User: The site on this target, protein S100 from Percomorphaceae, features a phenylalanine set among leucines, with charged residues nearby. Here are the sequences.

Target: MPELFTAVAILSGCFKKYAGTDGDPNTLSKAELKKLLQTEFEGLLSKGNDNKEVDRFFEALDQDKNGKVDFVEFSTLVITLGMALNDCPK

Starting binder: DIKEVKRLFKEAESKLKELEKLVKEKGIYDDEMNRRIKGMKKFLSILKSDIESLENSEEIDEEKLRIVKIQLKILIILIEMYIKKIN

This is the structural model for those sequences.
Amino acid sequence: MPELFTAVAILSGCFKKYAGTDGDPNTLSKAELKKLLQTEFEGLLSKGNDNKEVDRFFEALDQDKNGKVDFVEFSTLVITLGMALNDCPK
Amino acid sequence: DIKEVKRLFKEAESKLKELEKLVKEKGIYDDEMNRRIKGMKKFLSILKSDIESLENSEEIDEEKLRIVKIQLKILIILIEMYIKKIN
């Protein structure tokens, strides 16, 4: 399998792993996003106050304010974190 | 809309300058912090180019506008988290 297709499959699988625990398999709730960020982005969230940071990330992603984050919005977060946190060797 | 995106861009730019100033004042010169700031500055430059492209288009690409808005909001959150961590 080509590497880019594999990367997309991993991203989609990660989304599906956390989405739908509350009955909608196509979106992340705030609680599901929190669990995803805590598990998959270890060290991103501040200790003791991660609910406030999750609120801010969720609000930034949930632009139509329907209380849910879809795969496109999730993918935008992942790519944005990768670009902003740039840990690539020279 | 494009006006909000431009406001968010100016806010992100201002917050990043604040972070750079704070890093210098605190004497924080570790390689990781430098890499993070460099990455954020480069990303902000890319977003500036995206905004200019949106402004110059005959038809505004609403999907691109939506993505840039999310990216700016996330970037502001990240910068503020680093500022809080240093303070």

How do they meet?

Advisor: The binder's third helix lays I74, I77, L78 and M81 against a hydrophobic surface that includes target F57, L77 and L81. Its second helix covers target M83 to D87. All structures and binding effects here are inferred by computation, not observed.

User: The first candidate changes the binder's third helix, Q to S at position 71 and L to I at position 78. Does that weaken binding?

Advisor: No, predicted binding is about unchanged, so the starting design stays. S71 only grazes target T80, where Q71 rested. I78 keeps target L81 and trades L85 for A84, apparently a similar hydrophobic fit.

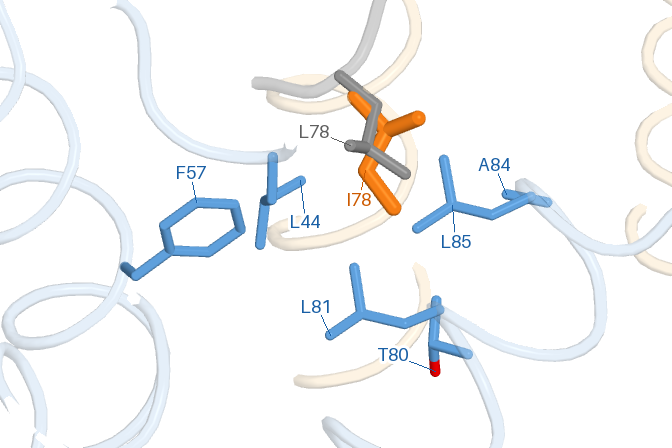
L to I at position 78 near target L81, A84 and L85, with the old side chain gray, the new one orange and target residues blue. Each close-up shows one of several predicted models, with close polar atoms joined by dashes; only those that persist from model to model count as bonds in the text.

User: Classify the effect of K to F at position 73 with I to Y at position 76, on the same helix.

Advisor: Predicted binding decreases, and both are dropped. F73 keeps the contact with target A60 and adds Q63, while Y76, like I76, merely brushes target R56. These contacts don't explain the decline.

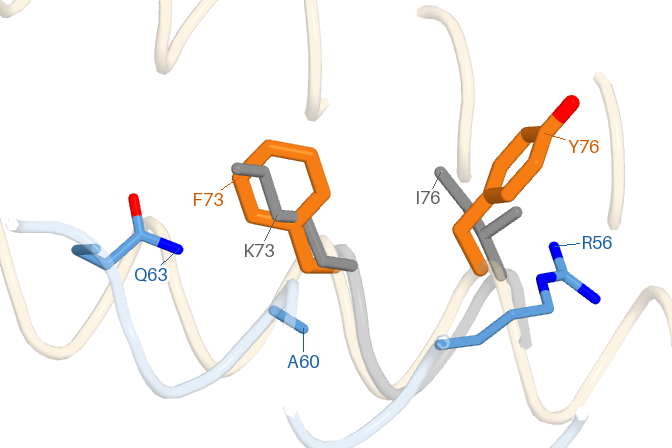
K to F at position 73 and I to Y at position 76, near target R56, A60 and Q63.

User: What happens to affinity with R to H at position 36, in the second helix, plus E to M at position 63 and L to A at position 78, in the third?

Advisor: Predicted affinity falls, so none is kept. H36 preserves the hydrogen bond to target L85's backbone, and position 63 has little contact either way. A78 no longer reaches target L81 and L85, making lost hydrophobic contact the likeliest cause.

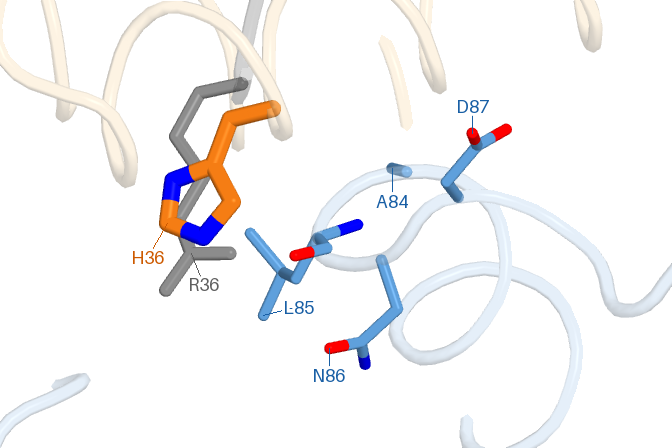
R to H at position 36, near target A84, L85, N86 and D87.

User: R to Y at position 66 with I to Q at position 74 would impair recognition. True?

Advisor: True, predicted recognition is severely impaired, and the pair is discarded. No reliable bound arrangement emerges. Binder R66 originally forms a salt bridge with target E73, and I74 nestles against target F57, L77 and T80. Tyrosine lacks the charge, and glutamine brings a polar group to a greasy surface.

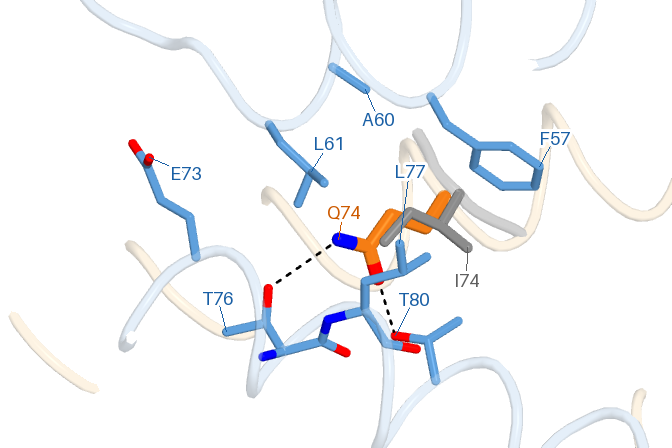
I to Q at position 74, near target F57, L77 and T80.

User: Is R to K at position 66, I to K at position 74 and I to T at position 76 an upgrade?

Advisor: No, a large predicted downgrade, with no dependable placement, so the starting design stands. K66 retains its charge, and binder I76 hardly meets the target. That points to K74, since burying a charge against target F57 and L77 would be costly.

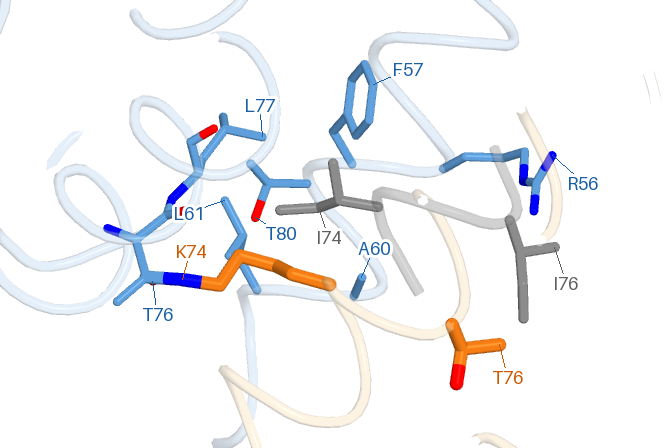
I to K at position 74 and I to T at position 76, near target R56, F57 and L77.

User: Do K to R at position 38 and G to S at position 39, in the second helix, weaken binding?

Advisor: No, they are predicted to strengthen it, and this becomes the best design so far. Neither residue at position 38 holds a target contact. Where glycine only skims the surface, S39 hydrogen-bonds to the backbone of target M83, A84 and N86, and to K90. Its small hydroxyl plausibly drives the gain, although binder R36 loses its bond to target L85.

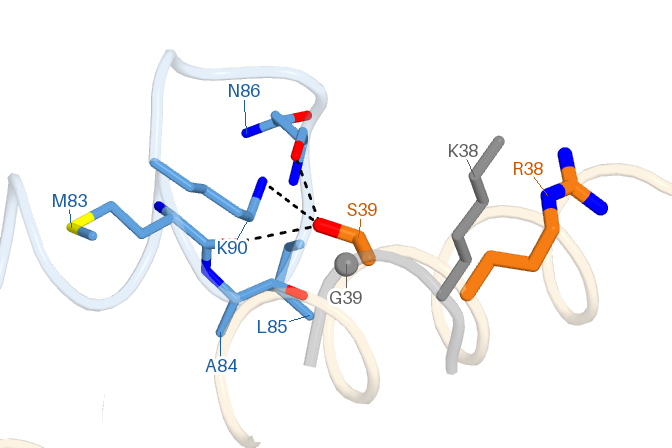
G to S at position 39 and K to R at position 38, near target M83, A84, N86 and K90.

User: How would you classify M to F at position 40 with R to Q at position 66?

Advisor: Predicted binding is essentially unchanged, and neither is adopted. F40 rests on target A84 as methionine does. Q66 gives up the salt bridge to target E73, and binder S39 loses backbone bonds while R36 regains one. That salt bridge seems dispensable.

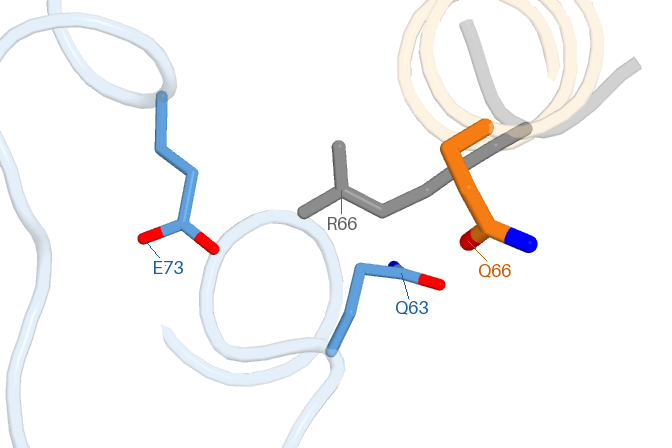
R to Q at position 66, near target Q63 and E73.

User: Describe the effect of S to F at position 39 with L to P at position 75, in the third helix.

Advisor: Predicted affinity falls, so serine and leucine stay. F39 leans on target M83 and A84 in place of hydrogen bonding, and binder M40 and F43 lose target A84. Position 75 is scarcely in contact, but proline may distort its helix. Either could be responsible.

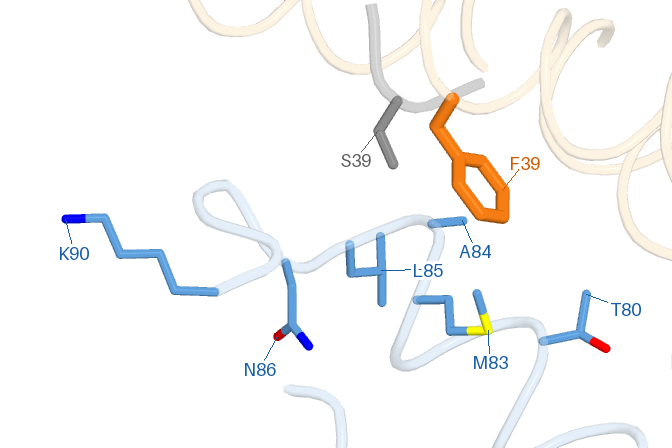
S to F at position 39, near target M83, A84, N86 and K90.

User: I to D at position 70, K to R at position 73 and L to K at position 78 would impair recognition. Is that so?

Advisor: Yes, predicted recognition suffers badly, and all are dropped. The binder finds no convincing placement. Beforehand, I70 meets target Q63, K73 meets A60, and L78 meets L81 and L85. Replacing hydrophobic residues with charges probably matters more than the conservative arginine swap.

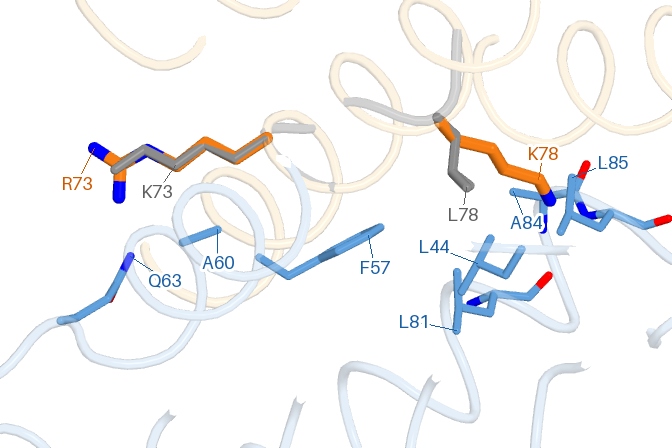
L to K at position 78 and K to R at position 73, laid onto the earlier design's pose near target A60, L81 and L85.

User: Is Q to K at position 71 with I to G at position 74 an upgrade?

Advisor: No, a steep predicted downgrade, also without a trustworthy bound structure, and it is set aside. Binder Q71 and I74 both contact target T80, with I74 also against L77. Glycine would leave a hollow there and can loosen a helix, though the lysine may contribute.

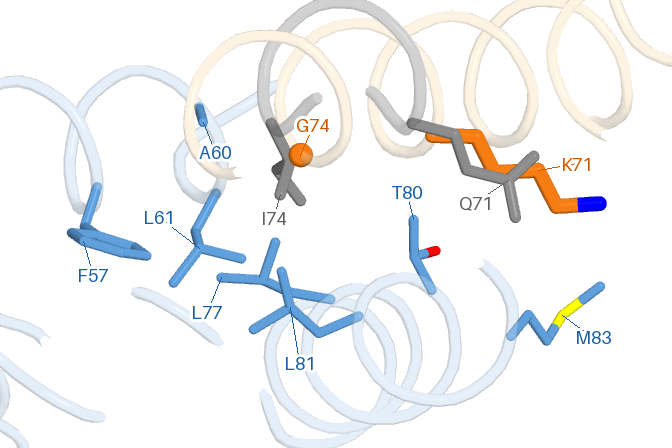
I to G at position 74 and Q to K at position 71, near target L77 and T80.

User: Further along the third helix, do I to T at position 77 and M to I at position 81 weaken binding?

Advisor: No, predicted binding stays about level, and the best design so far stands. T77 still meets target R56 and F57. I81 keeps target E53 and F57 but loses L44, whose backbone binder K85 now bonds to. These branched side chains seem to cover enough of the surface.

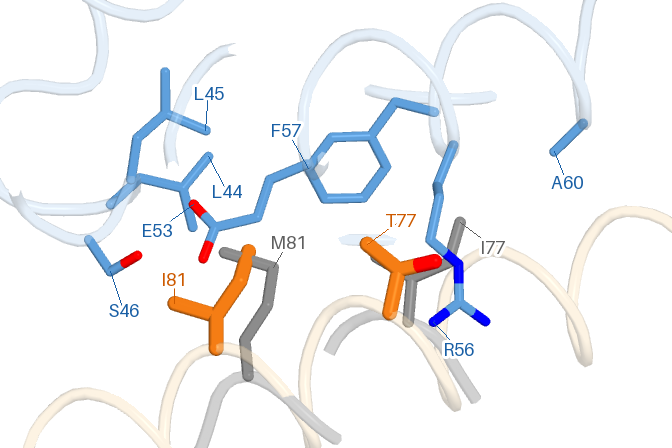
M to I at position 81 and I to T at position 77, near target L44, E53, R56 and F57.

User: Classify K to N at position 42, in the second helix, with Q to M at position 71.

Advisor: Predicted binding is roughly unchanged, so neither carries forward. N42 leaves target K90 and just grazes C88, while M71 keeps target T80 and adds T76. That extra contact may be offset as binder S39 loses backbone bonds and L78 loses target L85.

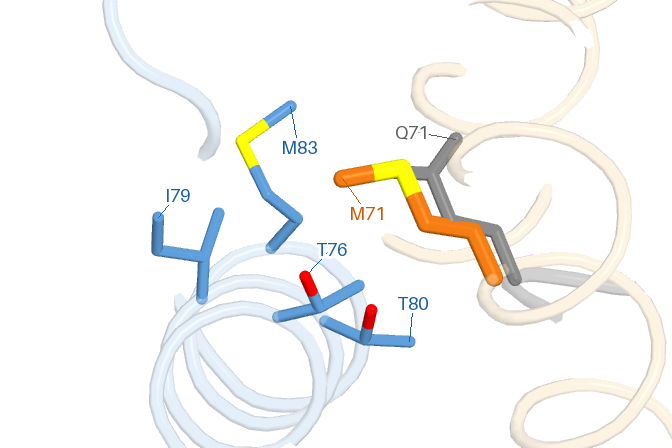
Q to M at position 71, near target T76 and T80.

User: What about affinity after F to V at position 43, in the second helix, and Q to F at position 71?

Advisor: Predicted affinity falls sharply, and both are discarded. F43 spans target T80, M83, A84 and K90, whereas V43 reaches only M83. F71 spreads from target T80 onto T76 and I79. Valine may be too short, or the new ring may shift the fit.

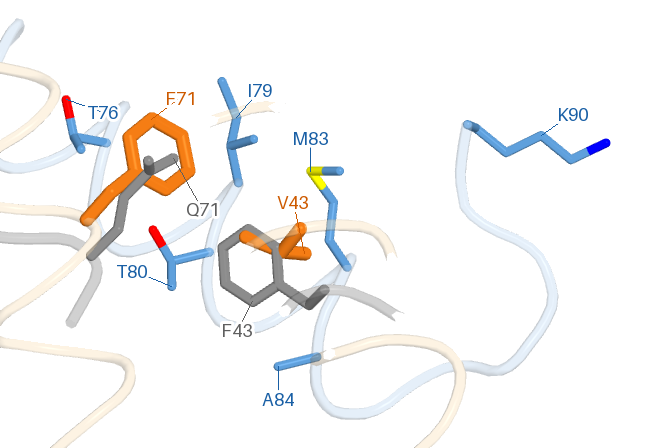
F to V at position 43 and Q to F at position 71, near target T76, I79, T80 and M83.

User: K to R at position 42 with F to L at position 43 would impair recognition. True?

Advisor: Not true; predicted recognition improves, making this the best design so far. R42 moves from target K90, a like charge, to a salt bridge with D87. L43 keeps target M83 and A84, so a ring seems unnecessary. Binder S39 trades some backbone bonds for target D87, and Q71 hydrogen-bonds to target T80. Neither change can be credited alone.

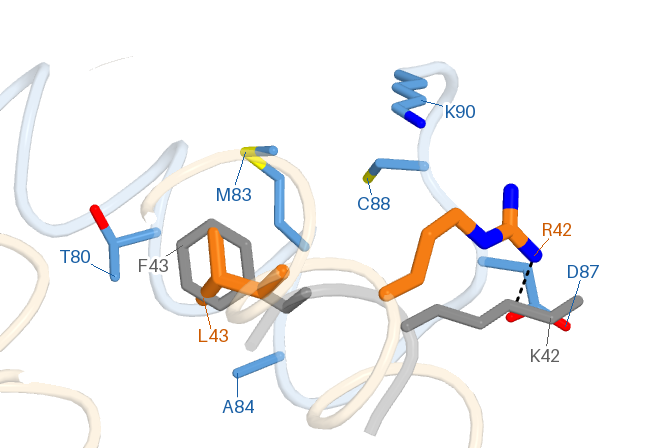
F to L at position 43 and K to R at position 42, near target M83, A84, D87 and K90.

User: Is R to T at position 35, in the second helix, with I to Y at position 74 an upgrade?

Advisor: No, a major predicted downgrade with no credible placement, so neither is kept. Binder R35 hydrogen-bonds to target L85's backbone, which threonine may not reach. Tyrosine may be too bulky for the space I74 fills among target F57, L77 and T80.

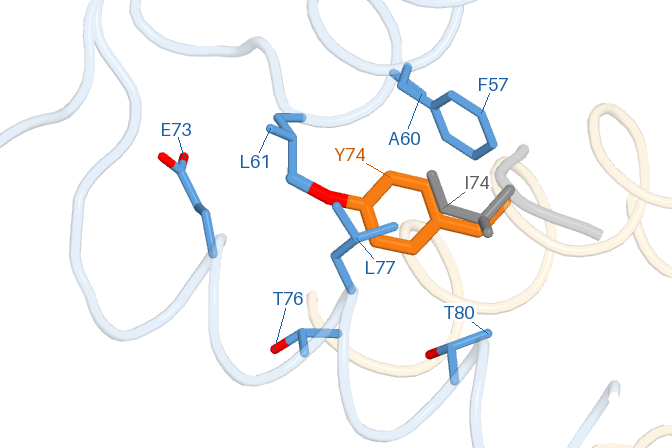
I to Y at position 74, near target F57, L77 and T80.

User: Do I to K at position 77 and Y to F at position 82, in the third helix, weaken binding?

Advisor: Yes, predicted binding is much weaker, and they are dropped. F82 lies against target L85 as tyrosine does. K77, however, loses target F57 and puts a positive charge beside target R56. Repulsion and lost hydrophobic cover are the likely causes.

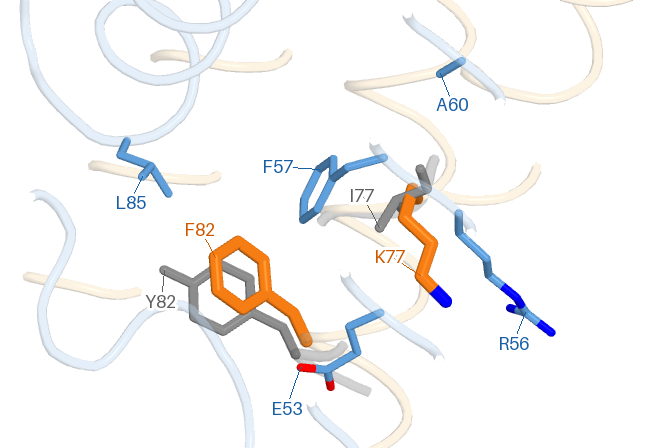
I to K at position 77 and Y to F at position 82, near target R56, F57 and L85.

User: Classify R to E at position 42 with I to V at position 67, in the third helix.

Advisor: Predicted binding is about unchanged, so the best design so far stays. E42 swaps the salt bridge with target D87 for one with K90, suggesting either charge can find a partner. V67, like I67, only brushes target T76.

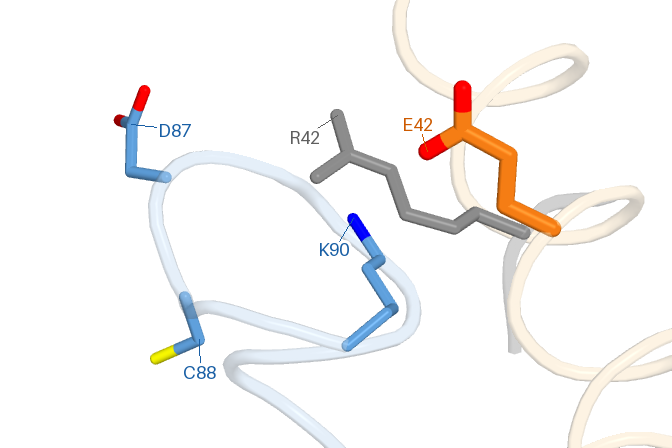
R to E at position 42, near target D87, C88 and K90.

User: Describe the effect of I to M at position 70, E to D at position 80 and M to I at position 81, all in the third helix.

Advisor: Predicted affinity rises, and all are kept. M70 retains target Q63 and T76 and extends to L61 and E73. D80 preserves the salt bridge with target R56, I81 keeps target L44, E53 and F57, and binder K85 gains a bond to target L44's backbone. Methionine's flexible reach is a plausible cause, though it isn't tested alone.

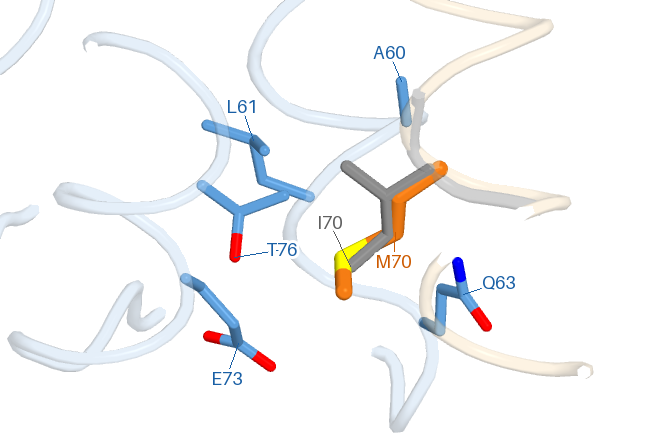
I to M at position 70, near target L61, Q63, E73 and T76.

User: Which design is best overall?

Advisor: That last candidate, carrying R38, S39, R42, L43, M70, D80 and I81. It is predicted to bind far better than the start, with a confidently modelled interface.

Final binder: DIKEVKRLFKEAESKLKELEKLVKEKGIYDDEMNRRIRSMKRLLSILKSDIESLENSEEIDEEKLRIVKMQLKILIILIDIYIKKIN

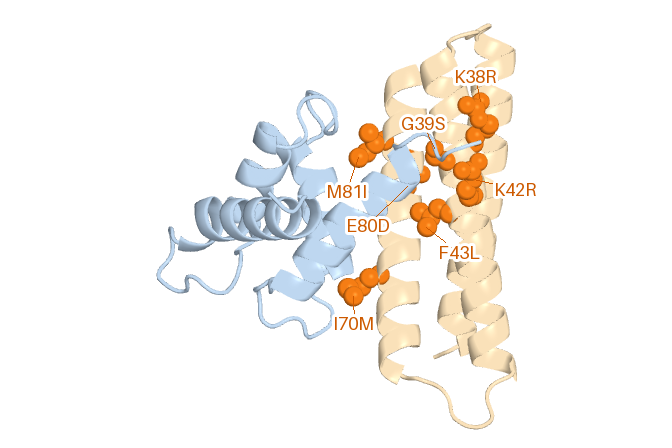
The final complex, with the target pale blue, the binder pale orange and side chains that differ from the start as orange spheres.

User: What does this target want from a binder?

Advisor: The predictions favor a hydrophobic stripe along the third helix: methionine at position 70, isoleucine at 74, leucine or isoleucine at 78, and uncharged residues at 77 and 81 covering target F57. An acidic residue at position 80 pairs with target R56. On the second helix, they favor a small hydrogen-bonding serine at 39 and leucine at 43 against target M83 and A84, while position 42 accepts either charge.

They disfavor charges in the stripe, especially beside target R56, very short side chains at 43 or 78, and proline within the helix. Position 74 looks least forgiving: every candidate replacing its isoleucine is predicted to bind far worse, though each also carries other changes.